A nanobody against a bacterial tautomerase-like protein

The site on this bacterial 4-oxalocrotonate tautomerase-like domain-containing protein poses a problem of mixed chemistry. Its largely helical surface sets hydrophobic side chains among lysines and glutamates, so a binder must cover the greasy parts while accommodating charges of both signs.

Target sequence: MPYLNARICAPQSPETTNKIADFLTELTAEVLGKKKELTSVAVEYVSANEWFIGGTSLDSQGLATFYLDIKITEGSNTKNQKADYIQKVFAAFESVLGSLNPASYIVIHEVRADSWGYEGATQEFRYIKGKTL

Starting nanobody: EVQLVESGGGLVQAGGSLRLSCAASGSIIRDNNMRWYRQAPGKQRELVASIFDDGSIRYVDSVKGRFTISRDNAENTLYLQMNSLKPEDTAVYYCWDNNPIKYWETYWGQGTQVTVSS

The two are predicted to dock like this:
């Protein structure tokens, strides 16, 4: 169900990409209670001379960074779950990428159930369909 | 419970050598990502050396050619051999261990002091 887009500023390798996809899938299931088989993760890399924090390129700072967008259905997770997720995801990125610029953001986008979906159906439709009538 | 105990720090003259040890318990370090960090007074903790799960090794530029990270799987111990020490290397040195499955779980030792006199 959730969609995750991770933008990475760090040396690219298949091993790093696989580790990122793995821990994002695992944490999204463990902390947010989402199904792994429906957790979609896209990882893309940005050159260190094209990413700026505080007006200075990451190339000149010698640090890594990331930006995570995650979309979930509005009202499907508590404040405590979201806080725990943000903490653990940041720790995992730091472990995998090394030294991070502290301005590495995780944004949880809560989307209305009628405004997104998969396999051609809204999340609202899937909620209603799952009810016993 | 994972515990990391650093040792081998001390006072040494510039140009001297020290070997730091990090004895691990509650974790088998063979295939873990492990690192040495250091923190000088009033400065942020900084990465020094890494040994990755595939055995590859990386150093920060300031220590490259002088420091060697290694591990002894039989003794479950991580090492940092520090040669040609400089006053700038003065810091508390920390061992770092990463859960090989849950990458968000990391463990720190208490640190060992290294002091390099000019």
């Amino acid at each position: 169900m959730p969609y995750l887009n991770a933008r990475i500023c760090a040396p690219q390798s298949p091993e790093t990409t696989n580790k990122i996809a793995d821990f994002l899938t695992e944490l999204t299931a463990e902390v947010l209670g989402k199904k792994k088989e429906l957790t979609s993760v896209a990882v893309e890399y940005v050159s260190a001379n094209e990413w700026f924090i505080g007006g200075t390129s990451l190339d000149s700072q010698g640090l890594a960074t990331f930006y995570l967008d995650i979309k979930i259905t509005e009202g499907s997770n508590t404040k405590n779950q979201k806080a725990d997720y943000i903490q653990k995801v940041f720790a995992a990125f730091e472990s995998v990428l090394g030294s991070l610029n502290p301005a590495s953001y995780i944004v949880i986008h809560e989307v209305r159930a009628d405004s997104w979906g998969y396999e051609g159906a809204t999340q609202e439709f899937r909620y209603i369909k799952g009810k016993t009538l | 419970e994972v515990q990391l105990v650093e040792s081998g720090g001390g006072l040494v003259q510039a140009g001297g050598s020290l070997r730091l040890s990090c004895a691990a318990s509650g974790s088998i370090i063979r295939d873990n990502n492990m690192r040495w960090y250091r923190q000088a007074p009033g400065k942020q903790r900084e990465l020094v050396a890494s040994i990755f799960d595939d055995g590859s090794i990386r150093y920060v530029d300031s220590v490259k050619g002088r420091f060697t990270i290694s591990r002894d799987n039989a003794e479950n111990t991580l090492y940092l051999q520090m040669n040609s020490l400089k006053p700038e290397d003065t810091a508390v040195y920390y061992c770092w261990d990463n859960n090989p499955i849950k990458y968000w779980e990391t463990y720190w030792g208490q640190g060992t002091q290294v002091t390099v006199s000019s």

Numbering is sequential along each chain, not by an antibody scheme. All structures are computed, and every effect comes from comparing modelled interfaces rather than from measurement.

At the start, the nanobody's CDR3 lays Tyr103 against target Lys19, Phe23, Ala92 and Val96, and Trp104 against target Phe23, Glu26, Leu27, Lys88 and Ala92. Binder Trp96 rests on target Ser95. From CDR1, Arg35 hydrogen-bonds to the target backbone at Glu94 and Ser95, while Asp53 of CDR2 forms a salt bridge with target Lys19.

Design 1. N98R and K102R, both in CDR3, are together predicted to boost binding. Binder Asn98 only grazes target Ser95, whereas Arg98 hydrogen-bonds to its side chain and backbone, despite lying near the like charge of Lys19. Binder Lys102 hardly reaches target Glu30, but Arg102 forms a salt bridge with it. Either could account for the gain, and both carry forward in what becomes the current lead.

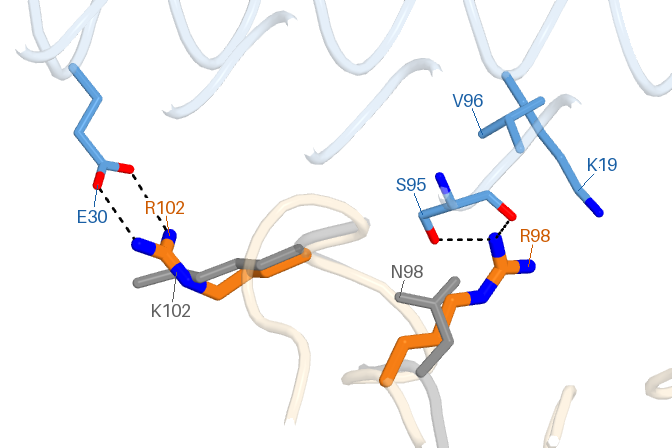
N98R and K102R near target Lys19, Glu30, Ser95 and Val96, with old side chains gray, new ones orange and target residues blue. In every panel, a dashed line is a polar contact in that particular model; a bond that most other predictions lack is treated as absent in the text.

Design 2. W104Y, in CDR3, is predicted to bind far worse. The tryptophan spans the target patch around Phe23, Leu27 and Ala92, and with tyrosine no reliable pose emerges. A smaller, more polar ring probably cannot cover the same surface.

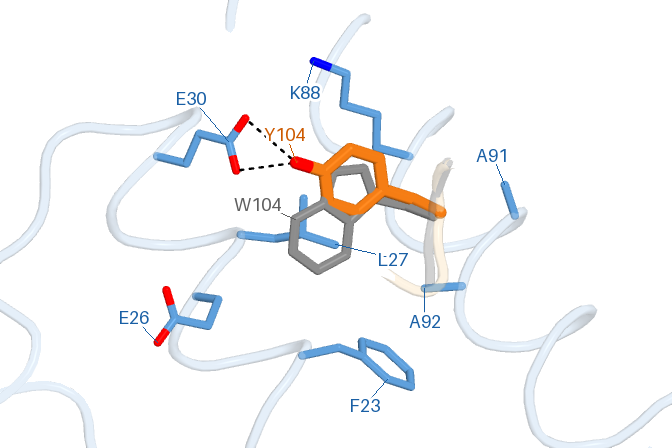
W104Y with target Phe23, Glu26, Leu27, Glu30, Lys88 and Ala92.

Design 3. R98H brings a large predicted loss, and the nanobody has no convincing placement. Histidine should ease the repulsion from target Lys19, but its rigid ring may be unable to reproduce the arginine's hydrogen bonding to Ser95.

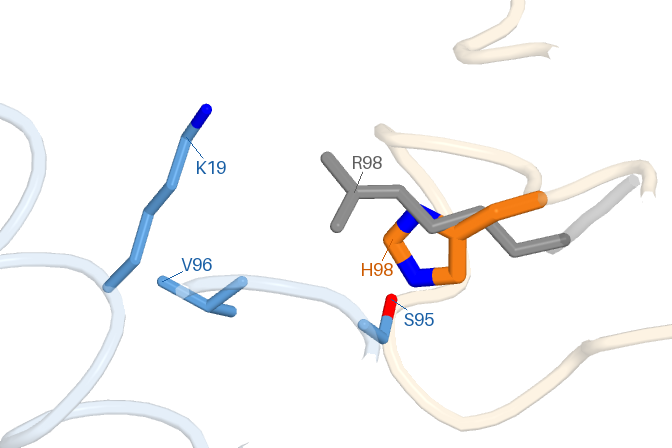
R98H laid onto the earlier pose, with target Lys19, Ser95 and Val96.

Design 4. R35N with R98Y is predicted to destabilize the complex severely. Both arginines donate hydrogen bonds to the target backbone around Ser95, and without them the binding mode is uncertain. Asparagine may be too short and tyrosine too bulky, but their effects cannot be separated.

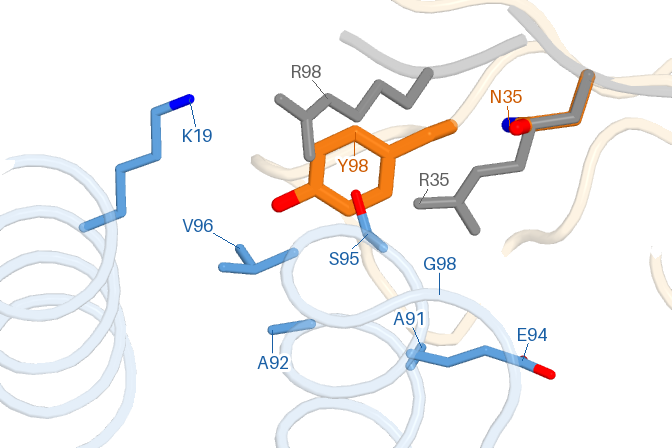
R35N and R98Y laid onto the earlier pose, with target Lys19, Glu94, Ser95 and Val96.

Design 5. R35Y alone is predicted to diminish binding sharply, leaving no dependable pose. Binder Arg35 meets the target backbone at Glu94 and Ser95, near the end of a helix, where exposed carbonyls welcome a positive group with several donors. Tyrosine offers one hydroxyl and no charge, which plausibly explains the loss.

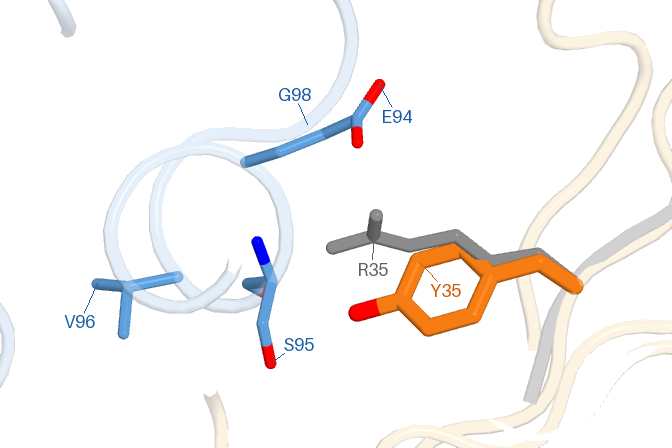
R35Y laid onto the earlier pose, with target Glu94, Ser95, Val96 and Gly98.

Design 6. R98K with Y103A is predicted to bind much worse. Binder Lys98 remains near target Lys19 and touches Ser95 without hydrogen-bonding to it. Binder Ala103 keeps the backbone hydrogen bond to Ser95 but trades the tyrosine's contacts with target Lys19, Phe23 and Val96 for one with Ala92. Either the lost bonds or the lost packing could be responsible.

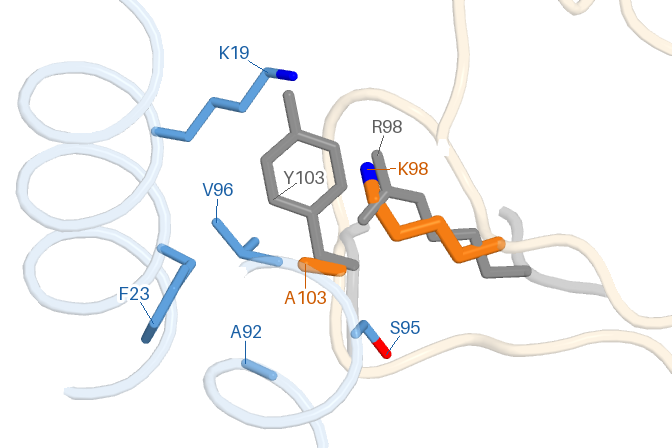
R98K and Y103A with target Lys19, Phe23, Ala92, Ser95 and Val96.

Design 7. Y103L gives a predicted gain and joins the current lead. Leucine retains the contact with target Lys19 and the backbone hydrogen bond to Ser95, but gives up Phe23 and Val96. Shedding contacts does not explain an improvement; perhaps a compact aliphatic side chain lets CDR3 settle more comfortably than a ring does.

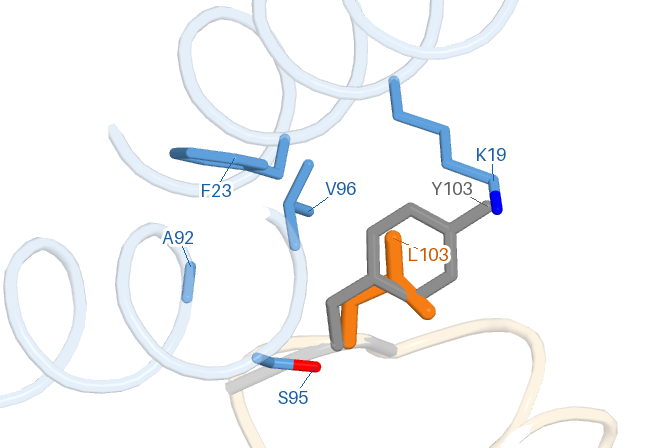
Y103L with target Lys19, Phe23, Ala92, Ser95 and Val96.

Design 8. W104Y, now alongside binder Leu103, is predicted to destabilize the complex greatly. Once more the nanobody finds no well-defined position. The smaller neighbor evidently does not make up for removing the indole from target Phe23 and Leu27.

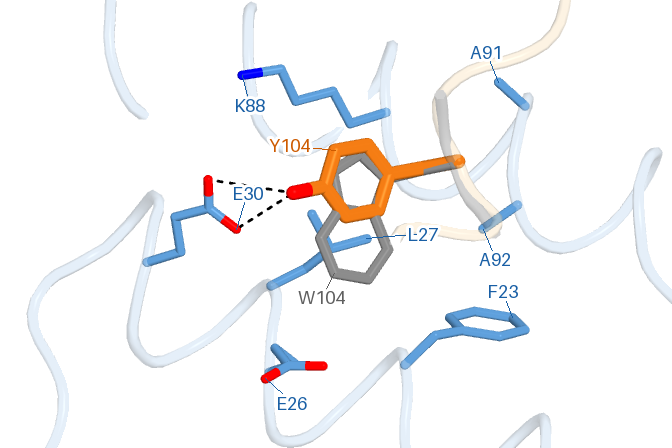
W104Y with target Phe23, Glu26, Leu27, Lys88, Ala91 and Ala92.

Design 9. R35K with R98M produces a large predicted loss and no trustworthy pose. Lysine keeps the charge at binder position 35 but lacks the broad guanidinium group, while methionine at 98 cannot donate a side-chain hydrogen bond to target Ser95. Because the changes come together, this does not show whether lysine alone would serve.

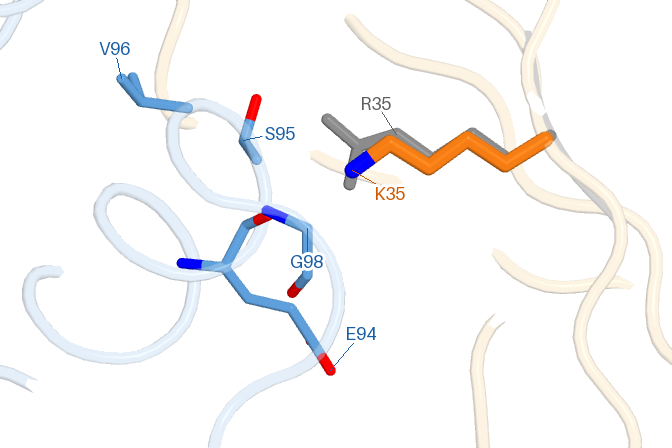
R35K laid onto the earlier pose, with target Glu94, Ser95, Val96 and Gly98.

Design 10. L103F is predicted to bind worse. Phenylalanine keeps the leucine's contacts with target Lys19 and Ser95 and adds Val96, so the contacts alone do not account for the result. Since leucine also beats tyrosine, the likelier drawback is the aromatic ring rather than the tyrosine hydroxyl.

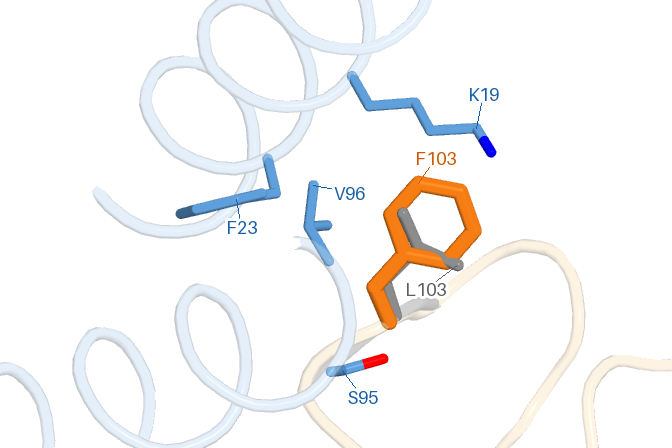
L103F with target Lys19, Phe23, Ser95 and Val96.

Design 11. F52E, in CDR2, is predicted to stabilize the complex and enters the current lead. Neither side chain makes a lasting contact with the target, but the salt bridge from neighboring Asp53 to target Lys19, which had lapsed since the start, returns. The effect appears indirect: glutamate may reposition the loop, or add helpful negative charge in the region where binder Arg98 approaches Lys19.

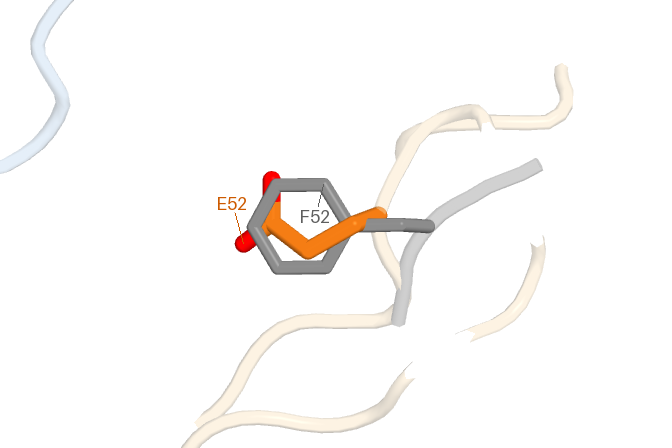
F52E, with no target residue close enough to be drawn.

Design 12. I101R leaves predicted binding essentially unchanged and is not kept. Although this position lies in CDR3, neither isoleucine nor arginine engages the target consistently, so the added charge seems to have no partner.

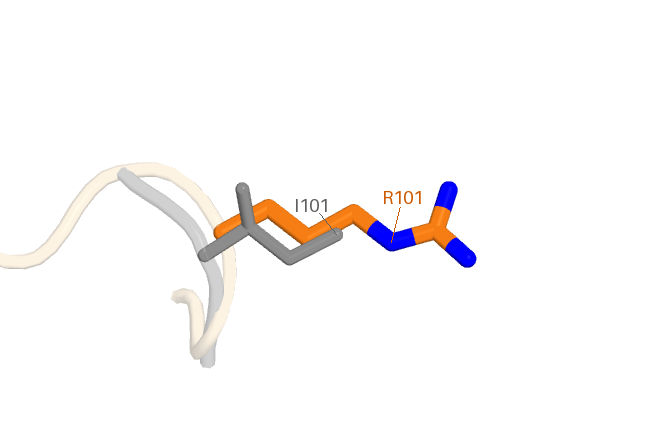
I101R, with no target residue near enough to show.

Design 13. R98N is predicted to bind about as well as the current lead, which keeps its arginine. Asparagine hydrogen-bonds to target Ser95, dropping the separate backbone bond but also the repulsion from Lys19. Binder Asp53 and Leu103 let go of Lys19, while Leu103 leans on Ser95 and binder Tyr37 bonds to the backbone of target Gly98. These shifts apparently cancel. Restoring the original residue at so little cost hints that K102R mattered more in design 1, though the background now differs.

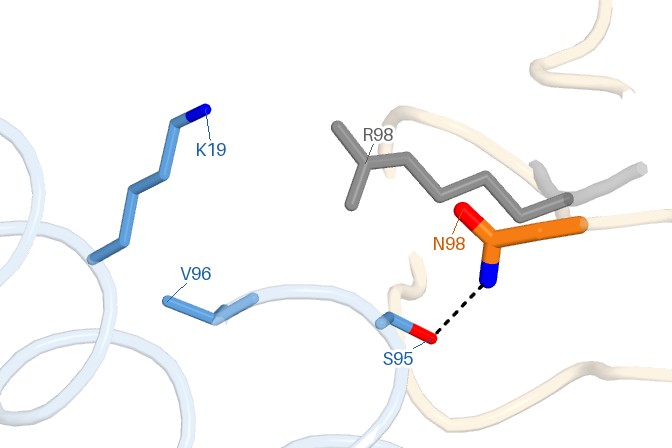
R98N with target Lys19, Ser95 and Val96.

Design 14. R98G with T106G, both in CDR3, is predicted to diminish binding greatly. The hydrogen bonds from binder Arg98 to target Ser95 vanish, as does the faint contact of binder Thr106 with Ala91 and Ser95. The Asp53 salt bridge to target Lys19 also goes, and new packing of binder Leu103 against Ala92 and Ser95 does not compensate. The glycines may also loosen the loop, but neither can be blamed alone.

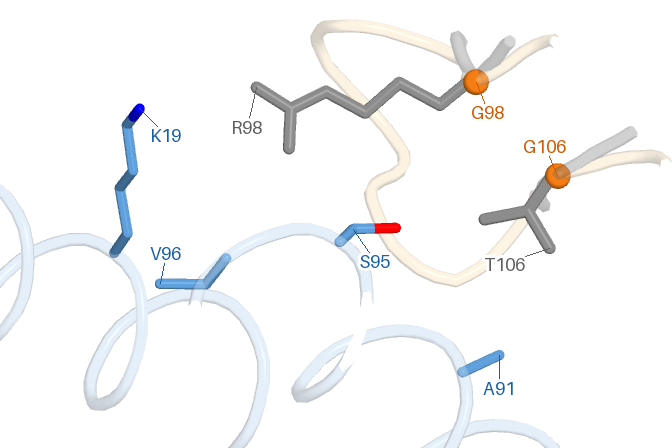
R98G and T106G with target Lys19, Ala91, Ser95 and Val96.

Design 15. W104Y, with binder Glu52 now present, is predicted to bind far worse. This time a pose is available to inspect. Tyrosine keeps target Leu27, Lys88 and Ala92 and gains a hydrogen bond to Glu30, but loses Phe23 and Glu26. An extra polar bond seems a poor exchange for the indole's wider coverage.

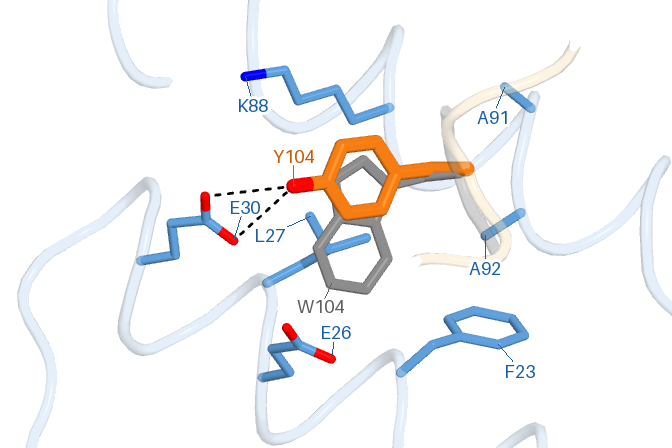
W104Y with target Phe23, Glu26, Leu27, Glu30, Lys88 and Ala92.

Design 16. W104I gives a large predicted loss, with no credible placement of the nanobody. Isoleucine is hydrophobic but short and branched, and presumably cannot stretch from target Phe23 to Lys88. Taken with the tyrosine results, this suggests that size and flatness matter as well as greasiness.

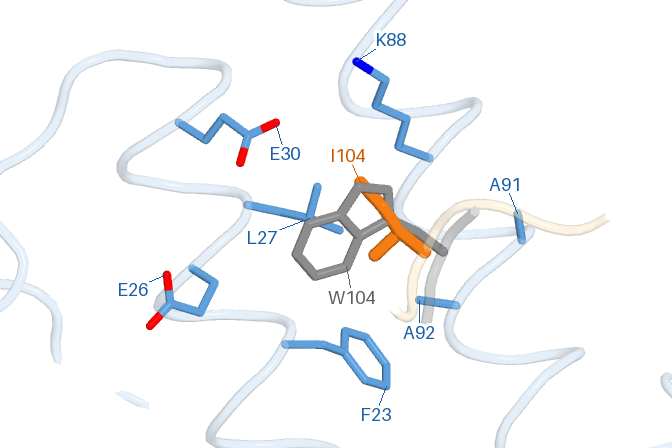
W104I laid onto the earlier pose, with target Phe23, Glu26, Leu27, Lys88 and Ala92.

The best overall is design 11, which carries F52E, N98R, K102R and Y103L. It is predicted to bind far better than the starting nanobody, although the modelled interface is only moderately confident.

Final nanobody: EVQLVESGGGLVQAGGSLRLSCAASGSIIRDNNMRWYRQAPGKQRELVASIEDDGSIRYVDSVKGRFTISRDNAENTLYLQMNSLKPEDTAVYYCWDRNPIRLWETYWGQGTQVTVSS

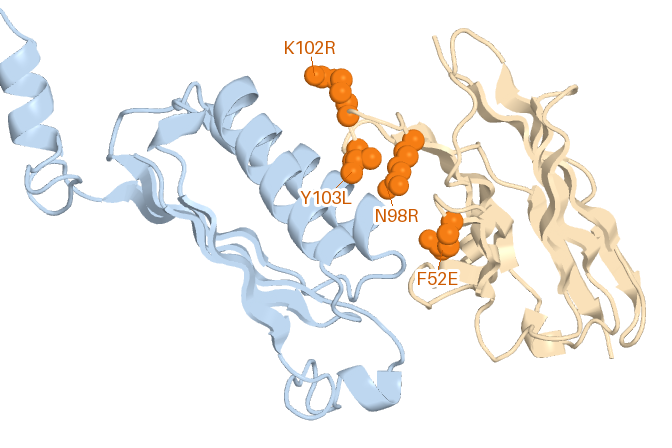
The whole final complex, with the target pale blue, the binder pale orange and the side chains that differ from the start as orange spheres.

For this target, the predictions favor a broad aromatic anchor combined with hydrogen bonding around a helix end. Binder position 104 wants tryptophan over target Phe23, Leu27 and Ala92, and position 35 wants arginine facing the backbone of Glu94 and Ser95. Position 98 suits arginine or asparagine, each able to hydrogen-bond to target Ser95, while 103 prefers leucine beside target Lys19.

Around that core, the favored design pairs binder Arg102 with target Glu30 and binder Asp53 with target Lys19, apparently helped by glutamate at 52. The framework adds a salt bridge from Arg45 to target Glu94, with Gln44 and Leu47 meeting target Pro102 and Ser99, though none of these positions is varied. The predictions argue against a smaller side chain at binder 104, tyrosine at 35, histidine at 98 and an aromatic ring at 103, and they offer no reward for arginine at 101.